# Mutating a minibinder against a methyl-accepting chemotaxis protein

Target, a Methanomassiliicoccales methyl-accepting chemotaxis protein (possibly one domain): MPDVKDVCQGPPRLSREDRDKIVSRIHSLLFWVGEVIPQDIVVGDRKVNLRDIVFDYIVRDSHTEEERREAETLARLLDDKIKEMEREIKHGDVTRAKACGLMNEARSLMRAVDELRSTSEKDDQIKYRELMGKVEDAKRWQEFLKEVR

Starting binder, 70 residues: NLSLDELIEKVREIAENGTGDIAEQSAEYVKLAEGFREAVKSGSFKDYFPAVFEYRFLRRLAKKLIKEAQ

Predicted starting complex, target first:
């Protein structure tokens, strides 16, 4: 069974095995469950409101070619940043605490990449659009609870 | 169109009846998905849009596990 706490607890010095385990967890889909897409990140020399961009993209029921191209461009920039974090974890002079901080940041970016590149089945898109299109917050929450149950 | 509850139950069946990596992943999925439901019910997961995104993601993972088990 995976135990995330074990790899991030221990002395500051990381073994090669520890580093490989941390990087491996970045790419596990189940390990991405619960990760919050960060509000802002720096990509290149720009500050990007990542959460808003991803939310605006996935609430639409269809996308123009230009919108898909822009989403893929952002996904590639995030991939490059994630790879940089992986290299730092694998080869950098980092403590266990720093490596696990990088792992957590990379996981949240992987969630953003997955949302920017994902497509849903038609039925899921219909349900998602209905949930996101509700007018009143209280009614939206009640309808969402029905879907979760 | 299966509800999240129905998807969780199908994945639980895979976890209980199967072997190997798919069964192990399915068992972990069930734990995570049930934790999400409890977090939403208890109010620990209060933000509507992140909760809807997590719901979407968990449905996608369930369907992937079900397909791989066939």
């Amino acid at each position: 069974m995976p135990d995330v706490k074990d790899v991030c607890q221990g002395p500051p010095r990381l073994s090669r095995e520890d580093r490989d385990k941390i990087v491996s967890r970045i790419h596990s889909l189940l390990f991405w469950v619960g990760e919050v897409i960060p509000q802002d990140i720096v990509v290149g020399d720009r500050k990007v409101n990542l959460r808003d961009i991803v939310f605006d993209y996935i609430v639409r029921d269809s996308h123009t070619e230009e919108e898909r191209r822009e989403a893929e461009t952002l996904a590639r920039l995030l991939d490059d940043k994630i790879k940089e974090m992986e290299r730092e974890i694998k080869h950098g002079d980092v403590t266990r605490a720093k490596a696990c901080g990088l792992m957590n940041e990379a996981r949240s970016l992987m969630r953003a990449v997955d949302e920017l590149r994902s497509t849903s089945e038609k039925d899921d898109q219909i349900k998602y659009r209905e949930l996101m299109g509700k007018v009143e917050d209280a009614k939206r929450w009640q309808e969402f609870l029905k879907e979760v149950r | 169109n299966l509800s999240l509850d129905e998807l969780i139950e199908k994945v639980r069946e895979i976890a209980e009846n199967g072997t190997g990596d798919i069964a192990e992943q399915s068992a972990e999925y069930v734990k995570l998905a049930e934790g999400f439901r409890e977090a939403v019910k208890s109010g620990s997961f209060k933000d509507y849009f992140p909760a809807v995104f997590e719901y979407r993601f968990l449905r996608r993972l369930a369907k992937k596990l079900i397909k791989e088990a066939q």

The largely helical target site combined hydrophobic residues, including L29, L30, V33, F55 and I58, with charged ones, including D52, R111, D114 and E115. The binder met it mainly through helix 3. All structures and binding effects here are model predictions, and experiments might show otherwise. Each candidate added binder mutations to the current lead, initially the starting design.

## The start of helix 3 and the helix 2 contact

In D47V/Y48W/L58R/K64Y, the original D47 grazed target W141, while Y48 lay against target L131, M132, W141 and F144. L58 touched target V33, and K64 target L29. The predicted outcome for target engagement was a loss. The candidate could not be placed reliably; a charge beside hydrophobic V33 was one possible cause.

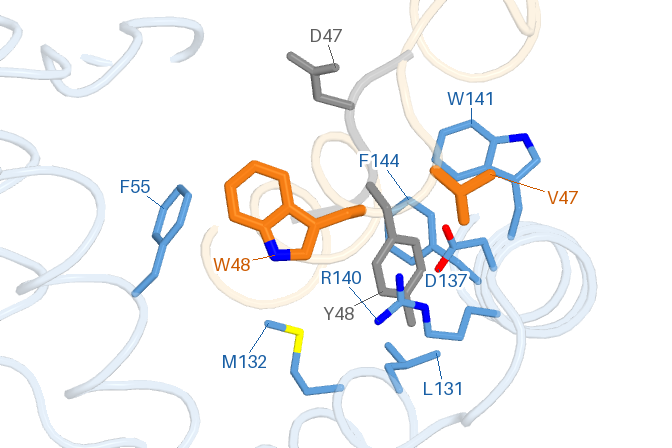
Y48W and D47V near target L131, M132 and W141, with old side chains gray, new ones orange and target residues blue. Dashes in these pictures mark polar contacts in a single prediction; only those that persist from model to model count as bonds in the text.

F49R replaced a ring resting on target F55 and M132. Against the target, this form was predicted to perform better, and it became the current lead. In a shifted pose, R49 kept the F55 contact and formed a salt bridge with target D52, which probably outweighed repulsion from nearby target R51.

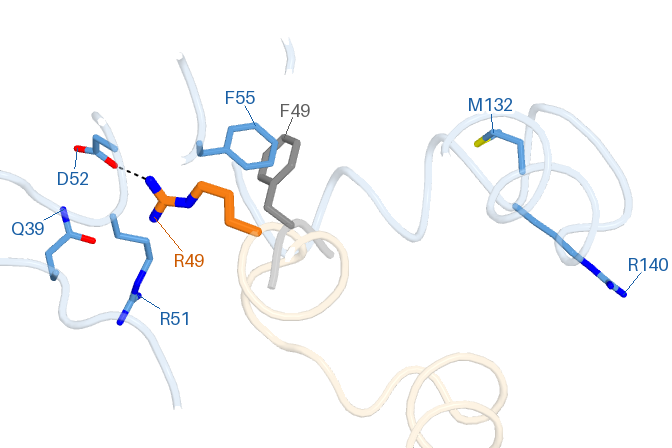
F49R with target R51, D52 and F55.

Q25L/P50V changed a glutamine touching target L30 and a proline without a steady contact. According to the prediction, the pair made the binder far better at holding the target, and both were carried forward. The pose shifted: L25 stayed on L30, V50 met target V36 and R51, and binder R49 gained a hydrogen bond to target Q39. Added hydrophobic contact may have helped, but neither mutation was tested alone.

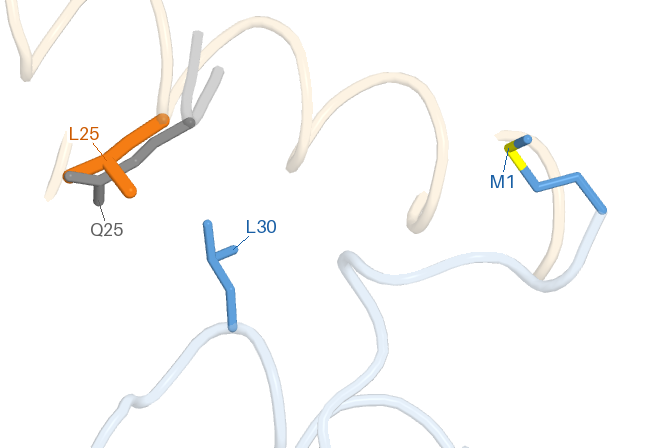
Q25L with target M1 and L30.

R49E/V50P removed the arginine paired with target D52 and the valine touching target V36 and R51. The computed outcome was a large loss, and no dependable binding geometry emerged. Glutamate could repel D52, while proline could forfeit the valine's contacts.

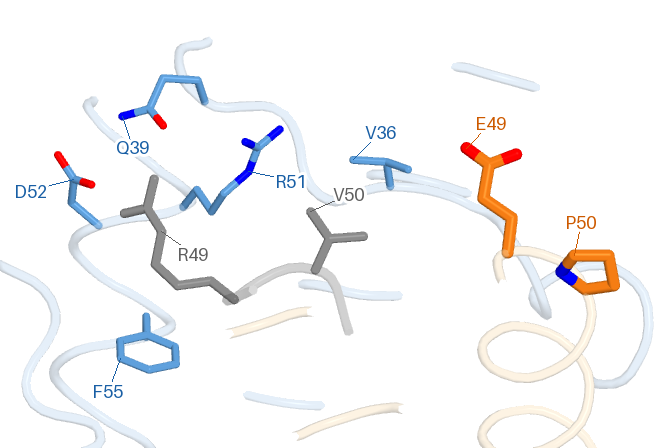
R49E and V50P with target V36, R51 and D52.

## The middle of helix 3

In D5E/Y48N/F57Y/R60Q, D5 had touched target R149, and Y48 target F55, L131 and R140. F57 had nestled among target L29, W32, V33 and R111, and R60 had formed salt bridges with target D114 and E115. This form was predicted to perform far worse than the current lead. Its placement was uncertain, perhaps because an aromatic ring and a positive charge disappeared together.

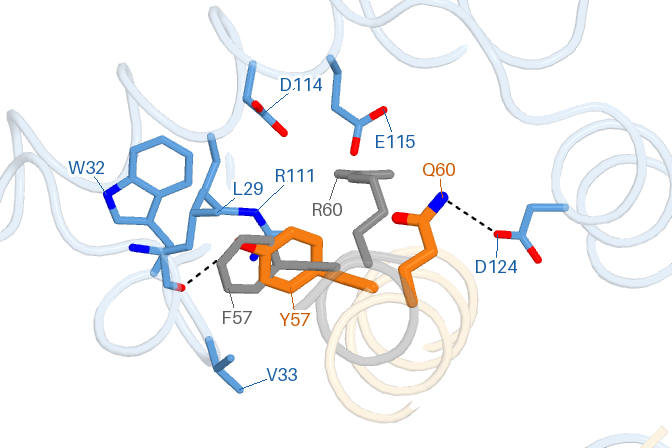
F57Y and R60Q with target W32, V33, D114 and E115.

F57V/L61V shrank that same phenylalanine and a leucine lying on target L29 and L30. In the model, the pair made the binder far worse at holding the target. V61 kept its partners and added target V33, but V57 no longer reached target L29 or W32, suggesting that valine was too small there.

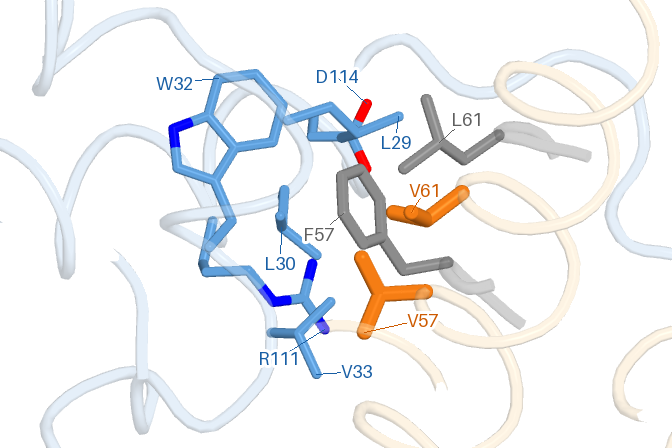
F57V and L61V with target L29, L30, W32 and V33.

## Helix 2 and the flanks of the site

S42A altered a serine with no persistent target contact. The predicted outcome was a large loss. A42 also stayed clear; elsewhere, binder Y48 gained target M132, but the links from binder E28 to target L30 and binder R49 to target Q39 disappeared. Any effect was presumably indirect.

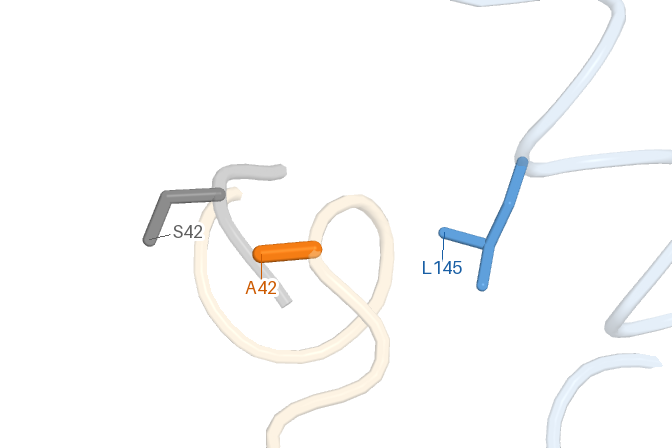
S42A with target L145.

E28I replaced a glutamate leaning on target L30. This form was expected to perform far worse than the current lead. The pose shifted, I28 made no lasting contact, and binder L32 and L61 lost target V33 and L30, respectively. New helix 1 contacts around target V33 apparently did not compensate.

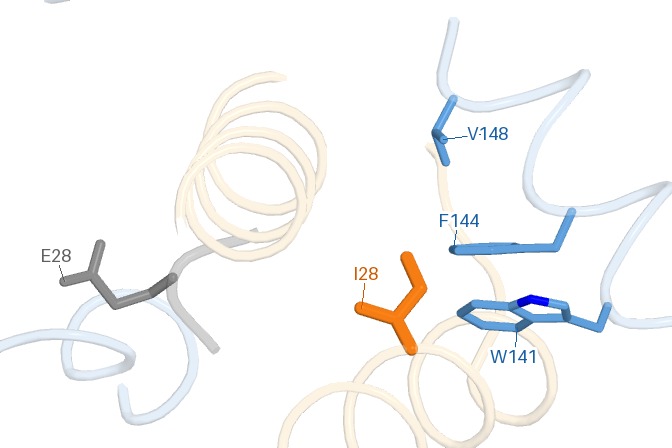
E28I with target W141, F144 and V148.

In D5E/E28D/Y29D/R59S, D5 had touched target R149 and E28 target L30. Y29 had only brushed L30, and R59 target D123 and D124. According to the prediction, the set greatly weakened the binder's hold. No credible complex resulted; added negative charge near hydrophobic L30 may have contributed.

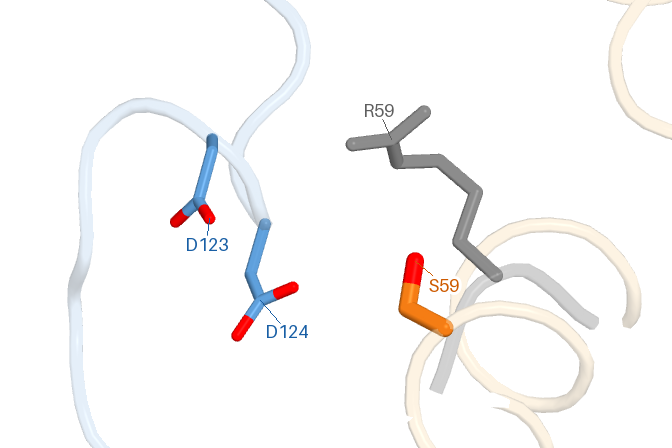
R59S with target D123 and D124.

## Positions 57, 60 and 55

L4I/F57R changed a leucine skimming target V148 and the ring seated among target L29, W32, V33 and R111. The computed outcome was a large loss, with the binder's position unresolved. Arginine plausibly suited neither the hydrophobic patch nor the positive R111.

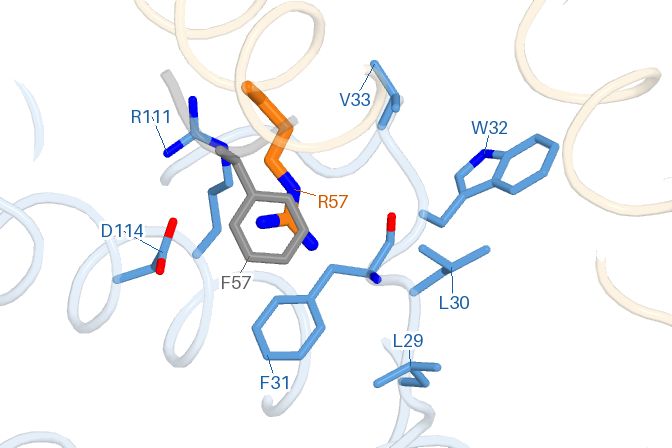
F57R with target L29, W32, V33 and R111.

V40L/R60Y replaced a valine touching target F144 and L145 and the arginine paired with target D114 and E115. This form was predicted to perform far worse than the current lead. L40 lost steady contact, Y60 merely grazed target L29, and binder E54 lost its salt bridge to target R111. Broken charge pairs were a likely factor.

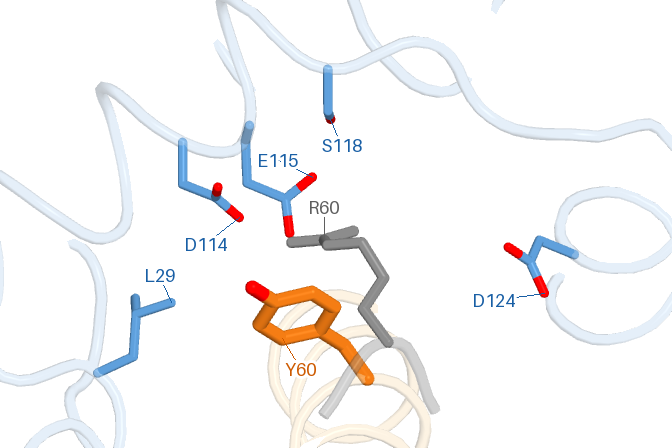
R60Y with target L29, D114 and E115.

In L25K/G35A/S42A/Y55D, L25 had touched target L30, while G35 and S42 had no regular partners. Y55 had lain against target I126, F144, E147 and V148. In the model, the set made the binder better at holding the target, and all four entered the current lead. The pose shifted, K25 retained L30, A35, A42 and D55 made no steady contacts, and binder Y48 gained target M132. These contacts did not explain the gain, particularly as S42A alone had fared badly. Alanine at 35 may have stabilized helix 2.

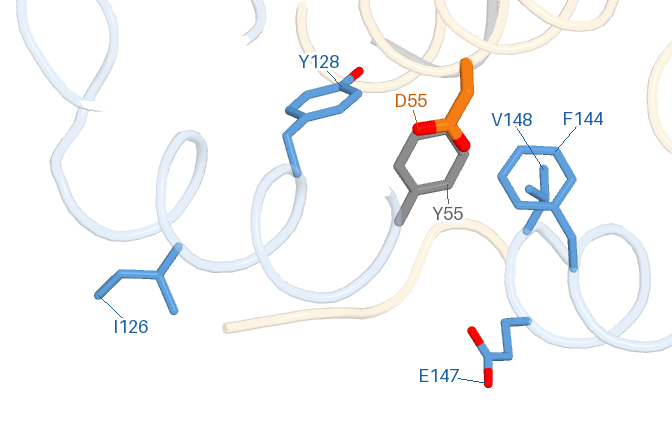
Y55D with target I126, F144, E147 and V148.

In L2V/F36W/F45Y/F57Q, L2 and F36 had lacked stable contacts, F45 had touched target W141, and F57 had occupied its patch around target W32. The predicted outcome was a large loss. In a shifted pose, Q57 kept only target R111, and the other new residues had no steady partners. Losing hydrophobic coverage at 57 was again a plausible cause.

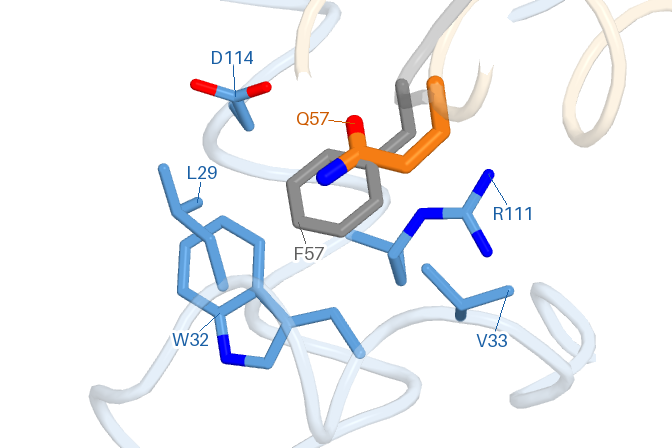
F57Q with target L29, W32, V33 and R111.

## Positions 53 and 49

F53K replaced a ring surrounded by target I37, R51, V54, F55, I58 and E115. This form was expected to perform far worse than the current lead. The model could not settle on a complex, probably because lysine brought charge into a largely hydrophobic pocket.

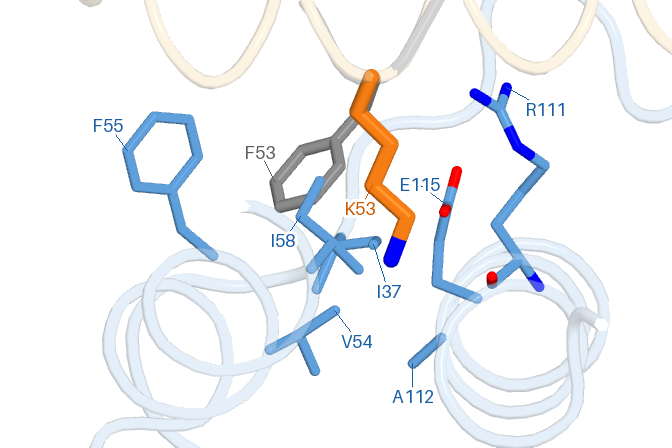
F53K with target I37, V54, F55 and I58.

E28I/R49F changed the glutamate on target L30 and the arginine bonded to target Q39 and D52. According to the prediction, the pair greatly weakened the binder's hold. I28 kept L30 and F49 touched target R51 and F55, but both polar bonds vanished, and binder F57 and K64 lost target L29. Either mutation could have been responsible, since E28I alone had also been unfavorable.

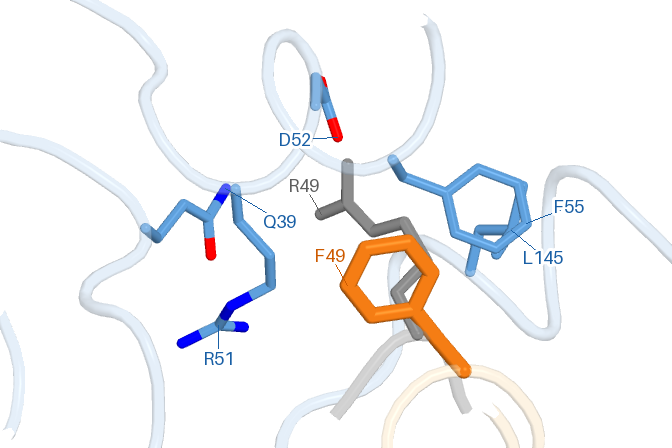
R49F with target Q39, R51, D52 and F55.

R37V/F53I altered an arginine without a steady partner and the phenylalanine in the pocket by target F55. The computed outcome was a loss. The pose shifted and V37 reached target R149. I53 retained target I37, F55 and E115 but lost R51, V54 and I58, suggesting that it underfilled the pocket.

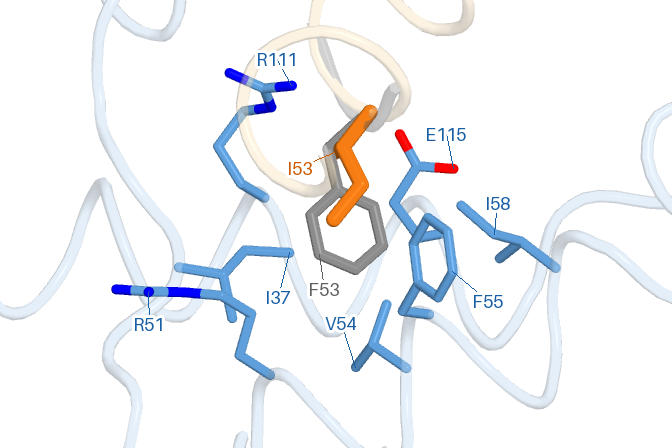
F53I with target I37, V54, F55 and I58.

N1Y/R49L replaced an asparagine lightly touching target D123 and the arginine linked to target Q39 and D52. This form was predicted to perform far worse than the current lead. Y1 met target I126 and K127, and L49 touched target R51 and F55, while binder V52 lost F55. Leucine could not reproduce arginine's polar bonds, a likely cost.

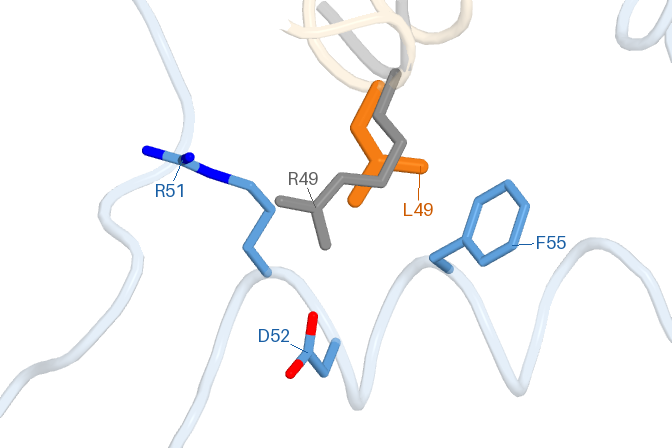
R49L with target R51, D52 and F55.

## The interface as a whole

The best design carried Q25K/G35A/S42A/F49R/P50V/Y55D relative to the start. It was predicted to bind far better, with a confidently modelled interface.

Its sequence: NLSLDELIEKVREIAENGTGDIAEKSAEYVKLAEAFREAVKAGSFKDYRVAVFEDRFLRRLAKKLIKEAQ

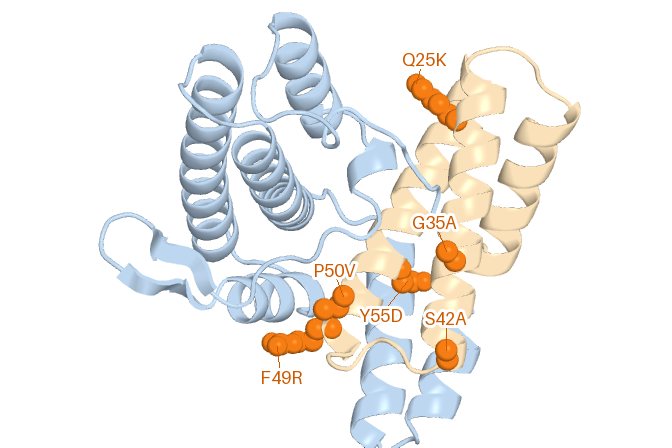
The final complex, with the target pale blue, the binder pale orange and side chains differing from the start as orange spheres.

The predictions favored a helix 3 anchored by two phenylalanines: F53 in the pocket of target I37, V54, F55 and I58, and F57 against target L29, W32 and V33. They also favored arginine at 49, reaching target D52 and Q39, and at 60, pairing with target D114 and E115. Binder Y48, V50, L58 and L61 supplied surrounding hydrophobic contact, while E54 and R56 paired with target R111 and E115, respectively. Glutamate was preferred to isoleucine at 28, whereas tyrosine at 55 was dispensable in the combination tested.

Changes to avoid, on these predictions, were smaller or more polar residues at 53 and 57 and loss of the positive charge at 49 or 60. The evidence was most direct for F49R and F53K, because the other mutations at these positions came in combinations.